# Side-chain preferences of an antibody Fv against the OmpA-like domain of BMEII0036

A lone tryptophan sits on the helical side of a site that pairs a partly hydrophobic helix face with a loop of charged, polar and nonpolar residues. The site belongs to the OmpA-like domain of BMEII0036, a putative outer membrane lipoprotein of the type IV secretion system of Brucella melitensis biotype 1. All structures and binding effects described here are computed estimates that no experiment has tested.

Target sequence: WPARPPKQTVNVYFPQDVTVFRPTSAQINQLHTLLWPVPKHINVRGLTDNSCPPPGDTQVARVRALAIYNWLINQGVPASRITISYAPVKDYASNAPLSPGRVLNRRVDIEILRK

Starting Fv: VH: QVQLVQSGAEVKKPGASVKVSCKASGYNFAKARTHWVRQAPGQGLEWMGYIFPFADYIKYNEKFKGKATMTSDTSASTAYMELSSLRSDDTAVYYCARARDFNEKFLAYWGQGTTVTVSS VL: DIVMTQSPSTLSASVGDRVTITCKASQSIDSYLAWYQQKPGKAPKLLISDASKLQSGVPSRFSGSGSGTEFTLTISSLQPDDFATYFCQQGLTDKTTFGQGTKLEIK

Modelled complex:
Amino acid sequence: WPARPPKQTVNVYFPQDVTVFRPTSAQINQLHTLLWPVPKHINVRGLTDNSCPPPGDTQVARVRALAIYNWLINQGVPASRITISYAPVKDYASNAPLSPGRVLNRRVDIEILRK
Amino acid sequence: QVQLVQSGAEVKKPGASVKVSCKASGYNFAKARTHWVRQAPGQGLEWMGYIFPFADYIKYNEKFKGKATMTSDTSASTAYMELSSLRSDDTAVYYCARARDFNEKFLAYWGQGTTVTVSS
Amino acid sequence: DIVMTQSPSTLSASVGDRVTITCKASQSIDSYLAWYQQKPGKAPKLLISDASKLQSGVPSRFSGSGSGTEFTLTISSLQPDDFATYFCQQGLTDKTTFGQGTKLEIK
């Protein structure tokens, strides 16, 4: 088996006005290859606008992160191996144009740590 | 088992307000969405919004923003919906409902409904 | 907003008939569609989720099909208990929407 990197990140994008996670077969296959064997730790990050997000954007990011968390629990990942956070995206260019930046903010990052 | 029990029927005059309650049991109320659905006499179903206490998040159908106010008491596992400045066209049955799973919007569990009648 | 359009509005049929109710979405909702049955004075009952998944306790004469923008509910042999109003619902977006309903009446 080829060596796996110690850290991998999967970006999950949500369409406008969607807060449920219903993965495609391709997404399920991708995630299952990363979740087996169960990683040492998983960080689930709901992303928000980096400065003064509208209040609804912050709560939506929390709901989306919880959608991913609940899906991971249903896959059998122990809750003790998952950390959920709701922080600004560290690698955003900051205040992107409304449409492109809003798409980038409509995501949850799943960070998988093997070590 | 999941159960949603709503407050009793209300008769109100125009201009008054009413607060409908929905008491949940059999699940973690704070970690689930509670939806509100309206049905006017002889009419179809109209989604009003949901409250999700754990994320302190409320999603309103824009049509009802300003008319409806959704709140909850997590210690009592109870959702509330207040309708203000009542008019005769607010006469309807109001349901609370819940999906089976967090990642679904299909409403598997329903309260019995609360009839609100607004008449002079 | 995703508009759900049901047809027909009223359907008259006899016991034993095969009936079909149609629901159209104003944009693709993949298979995120549910069907409900409602009898007078009662809350709606979820019959079918995800366009075709029959809920527990629902008779096998009920079936759903479709994806994208067009969906159907079929009752293969109508029974007396099936005279009710039927609603479709899109469950894709947070602002979920219902069709206007189809009243199924005895002929």

Binder residues carry the prefix HC (heavy chain) or LC (light chain), and unprefixed residues belong to the target. Numbering runs sequentially along each chain and follows no antibody scheme.

In the starting model, CDR-H2 lies against the helix from Q59 to L66, and CDR-H3 reaches both the helix and the loop from D17 to R22. HC R33 and the light chain also engage that loop. Each mutant is made from, and compared with, the baseline, meaning the best design so far.

1. LC T93R is predicted to strengthen binding and becomes the baseline. Threonine and arginine both rest against D17 from CDR-L3. A positive charge may suit the neighborhood of this aspartate, which lies close to the acidic LC D94, although no salt bridge appears.

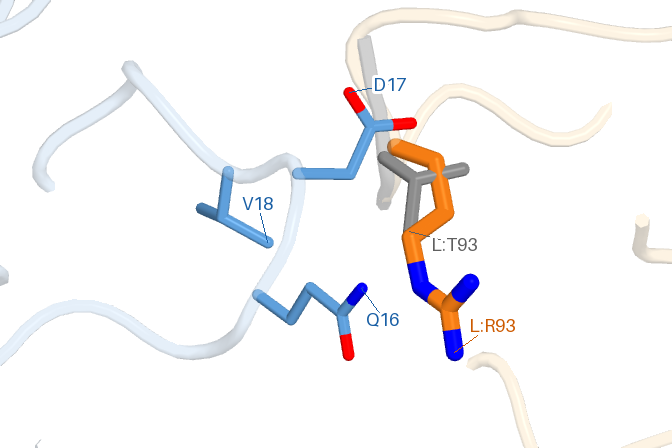
LC T93R is shown beside Q16, D17 and V18, with the old side chain in gray, the new one in orange and target residues in blue. Here and below, any dashes link polar atoms that lie close in one sampled model; the discussion ignores those that don't recur across predictions.

2. LC I29V leaves predicted binding essentially unchanged and is not kept. Neither side chain at this CDR-L1 position holds a steady contact with the target. New contacts elsewhere, from HC F54 to R62 and from LC R93 to the Q16 backbone, bring no evident benefit.

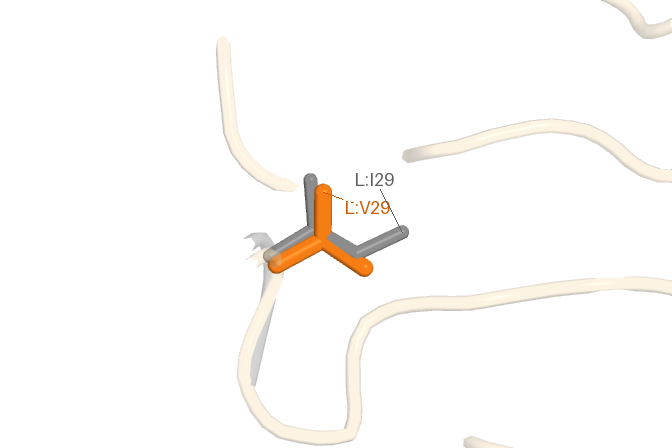
LC I29V is shown with no target residue near enough to draw.

3. HC K59R is computed to be neutral, so lysine stays. Both residues form a salt bridge from CDR-H2 to D17, which suggests that either positive group serves here.

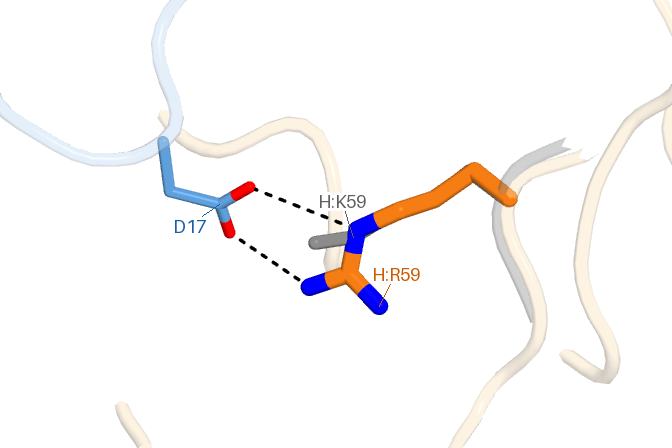
HC K59R is shown with D17.

4. HC Y57L is expected to hurt and is set aside. The CDR-H2 tyrosine covers Q59, V60 and V63, whereas leucine misses V60. The broader ring probably spans the helix better, though losses elsewhere, including the hydrogen bond from HC R33 to the T19 backbone, may contribute.

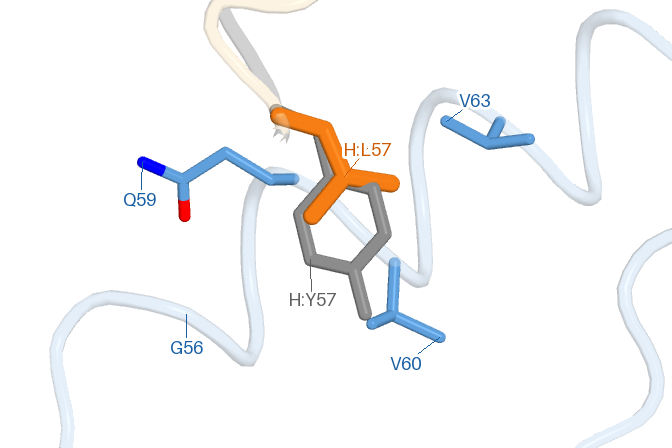
HC Y57L is shown with G56, Q59, V60 and V63.

5. HC F102N is predicted to weaken binding greatly, and the baseline stands. The CDR-H3 phenylalanine lies against L66, A67 and N70. The mutant cannot be placed reliably on the target, so its contacts are unknown, but a small polar amide is plausibly a poor substitute for a ring on this largely nonpolar patch.

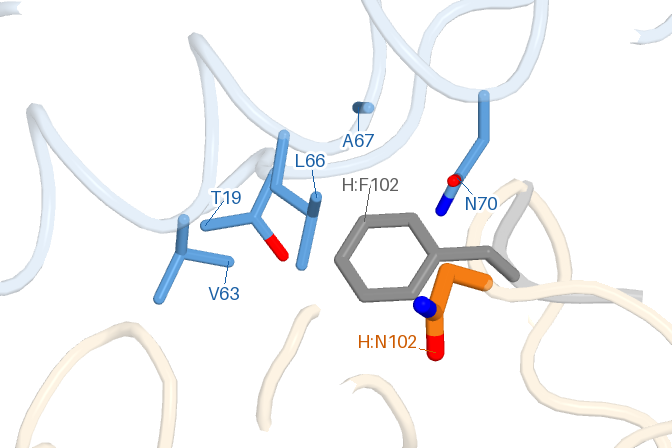
HC F102N is shown with T19, V63, L66, A67 and N70.

6. HC F52I is computed to be favorable and is carried forward. In CDR-H2, phenylalanine touches V63 and L66, while isoleucine keeps only V63. Around it, HC K31 picks up L66, HC F54 reaches I84 and HC Y50 hydrogen-bonds to T19. The smaller branched residue may let its neighbors settle against the target. The predicted gain comes even though HC K59 and LC R93 lose their contacts with D17.

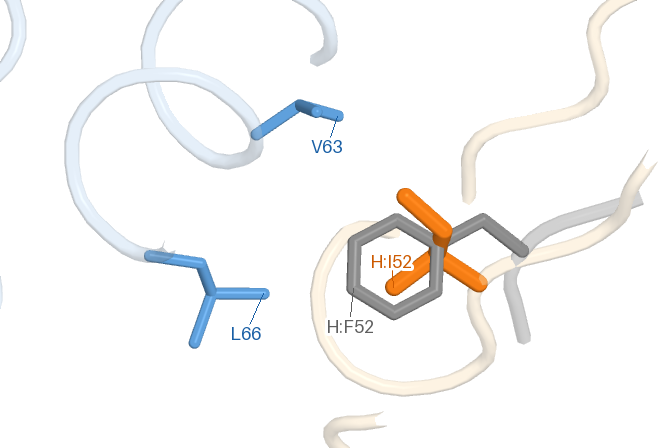
HC F52I is shown with V63 and L66.

7. HC D56T with HC N103L is expected to hurt badly, and neither is retained. In the baseline, HC D56 in CDR-H2 only grazes Q59, while HC N103 in CDR-H3 nestles against V20, F21 and A67 and hydrogen-bonds to the backbones of the last two. The mutant yields no trustworthy bound arrangement. Leucine's inability to make those bonds is a likely cause, but the two replacements are not separated.

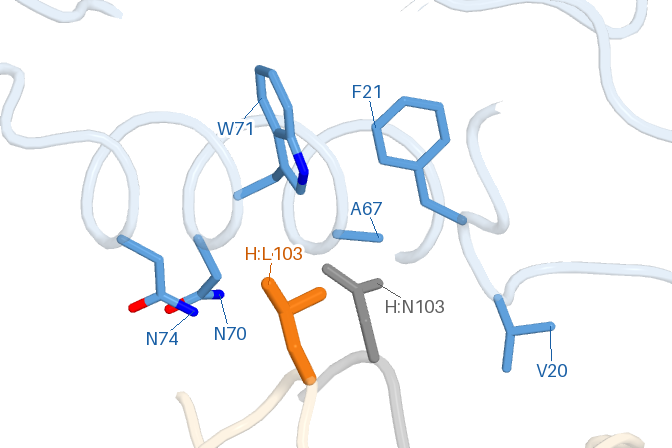
HC N103L is shown with V20, F21, A67, N70, W71 and N74.

8. HC A32H with HC K105L is predicted to strengthen binding slightly, and both enter the baseline. HC position 32, in CDR-H1, has no lasting target contact before or after. In CDR-H3, leucine meets V20 as lysine does, and a nonpolar side chain may be the better partner for valine. The small gain cannot be assigned to either replacement alone.

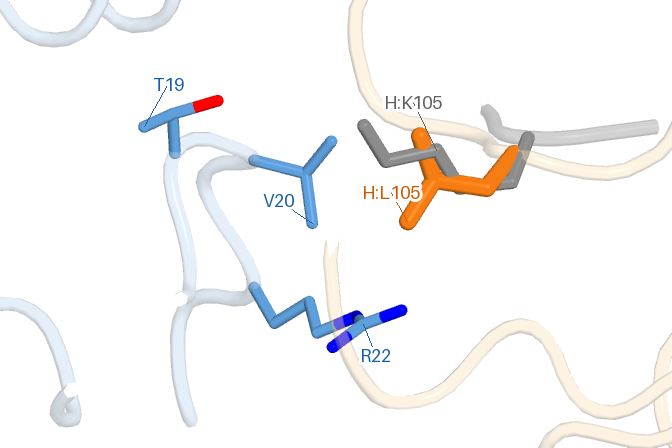
HC K105L is shown with T19, V20 and R22.

9. HC N103M is computed to be unfavorable and is dropped. Methionine touches F21 and W71 but gives up the hydrogen bonds to the F21 and A67 backbones. Neither its nonpolar contacts nor a new salt bridge between HC D56 and R62 appear to repay that loss.

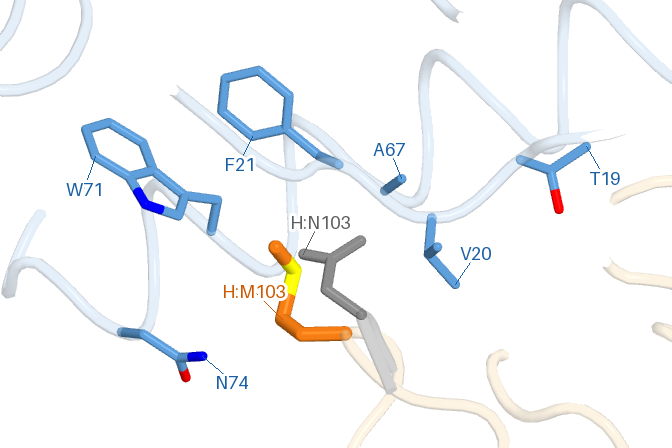
HC N103M is shown with T19, V20, F21, A67, W71 and N74.

10. LC D94Y makes little difference to predicted binding, so aspartate remains. That CDR-L3 residue has a main-chain hydrogen bond with D17, touches V18 and T19, and hydrogen-bonds to both the backbone and side chain of T19. Tyrosine merely leans on D17. The contacts do not explain why losing this network costs so little.

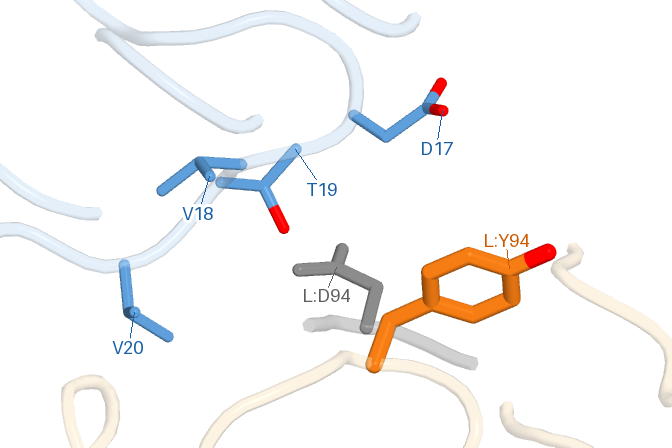
LC D94Y is shown with D17, V18, T19 and V20.

11. With HC N103F, binding is predicted to weaken, and the baseline holds. The ring lies along A67, N70, W71 and N74, and the residue's main chain bonds to that of F21. The hydrogen bond to A67 is gone, and HC F54 leaves L66 and I84, suggesting that the added bulk disturbs the wider fit.

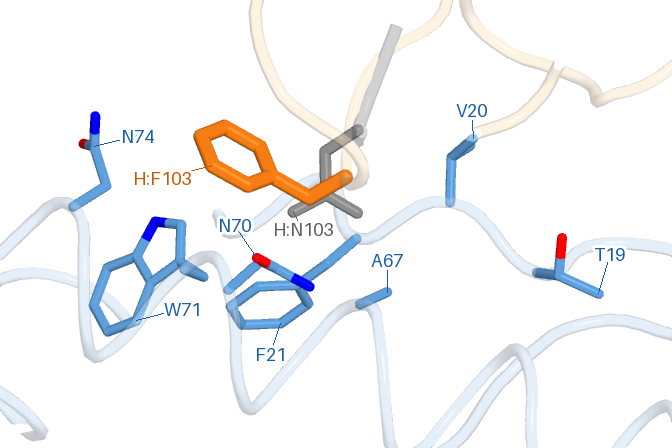
HC N103F is shown with neighbors including F21, A67, N70, W71 and N74.

12. HC L105Y with LC D94S is expected neither to help nor to hurt, and the pair is not adopted. Tyrosine preserves the contact with V20, while serine keeps none of the aspartate's contacts with D17, V18 and T19. Both positions seem tolerant, although opposing effects could be cancelling.

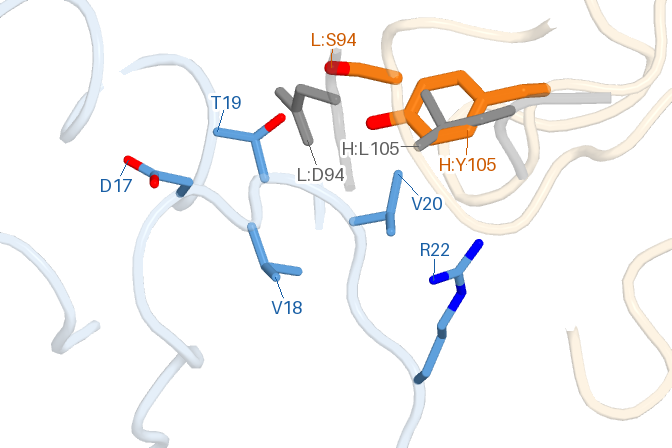
LC D94S and HC L105Y are shown with D17, V18, T19, V20 and R22.

13. HC N103W is computed to be unfavorable, so asparagine stays. Like phenylalanine, tryptophan covers A67, N70, W71 and N74 and makes a main-chain bond with F21, while the hydrogen bond to A67 and the contact of HC F54 with I84 disappear. The position seems to prefer a compact amide that bridges loop and helix backbones over a larger hydrophobic surface.

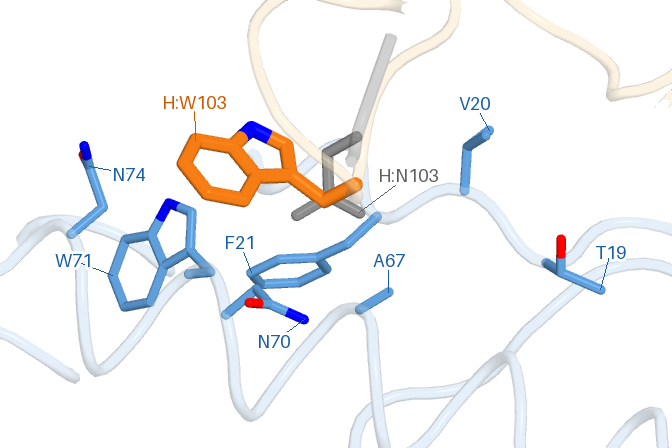
HC N103W is shown with neighbors including F21, A67, N70, W71 and N74.

14. HC F102Y is predicted to bind about as well as the baseline and is not carried forward. Tyrosine retains the packing against L66, A67 and N70, and trades packing against V63 for a hydrogen bond to its backbone. The shared aromatic ring probably does most of the work.

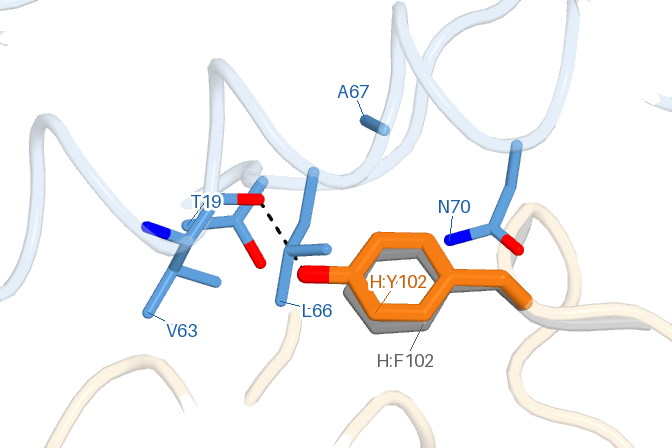
HC F102Y is shown with T19, V63, L66, A67 and N70.

15. HC Y50N with HC F102M is expected to hurt, and neither is kept. In CDR-H2, HC Y50 only brushes T19, and asparagine makes no persistent contact. Methionine keeps L66 and N70 but loses V63 and A67. Thinner coverage of the helix is a reasonable explanation, though a contribution from HC Y50N cannot be excluded.

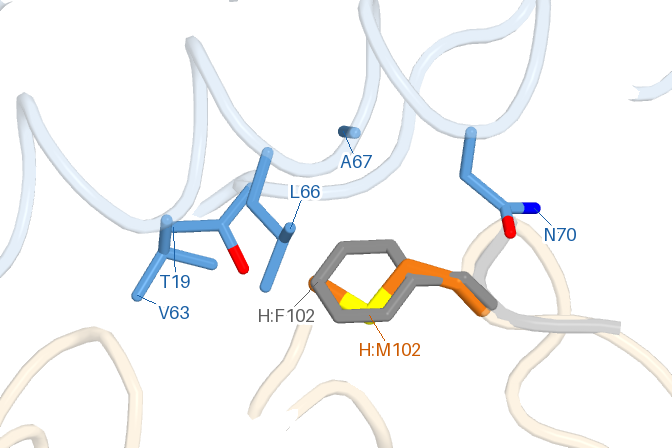
HC F102M is shown with T19, V63, L66, A67 and N70.

The best design overall is mutant 8, which carries LC T93R, HC F52I, HC A32H and HC K105L. It is predicted to bind far better than the starting Fv, and its interface is modeled with confidence.

Final Fv: VH: QVQLVQSGAEVKKPGASVKVSCKASGYNFAKHRTHWVRQAPGQGLEWMGYIIPFADYIKYNEKFKGKATMTSDTSASTAYMELSSLRSDDTAVYYCARARDFNELFLAYWGQGTTVTVSS VL: DIVMTQSPSTLSASVGDRVTITCKASQSIDSYLAWYQQKPGKAPKLLISDASKLQSGVPSRFSGSGSGTEFTLTISSLQPDDFATYFCQQGLRDKTTFGQGTKLEIK

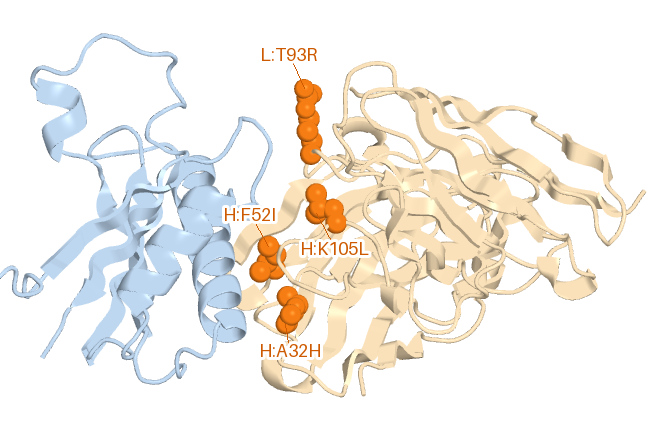
The whole final complex is shown with the target in pale blue, the binder in pale orange and the side chains that differ from the start as orange spheres.

Against this target, the predictions favor an interface carried by two adjacent CDR-H3 residues: phenylalanine or tyrosine at HC 102 to cover the helix from V63 to N70, and asparagine at HC 103 to bond with the F21 and A67 backbones. In CDR-H2 they prefer tyrosine over leucine at HC 57, across Q59, V60 and V63, but isoleucine over phenylalanine at HC 52, beside V63. Along the loop, where HC R33 bonds to T19 and the light chain meets R22, they favor arginine over threonine at LC 93 and appear to tolerate varied side chains at LC 94 and HC 105. They argue against hydrophobic or bulky replacements at HC 103, even those that add contacts, and against giving up the ring at HC 102, above all for a small polar group.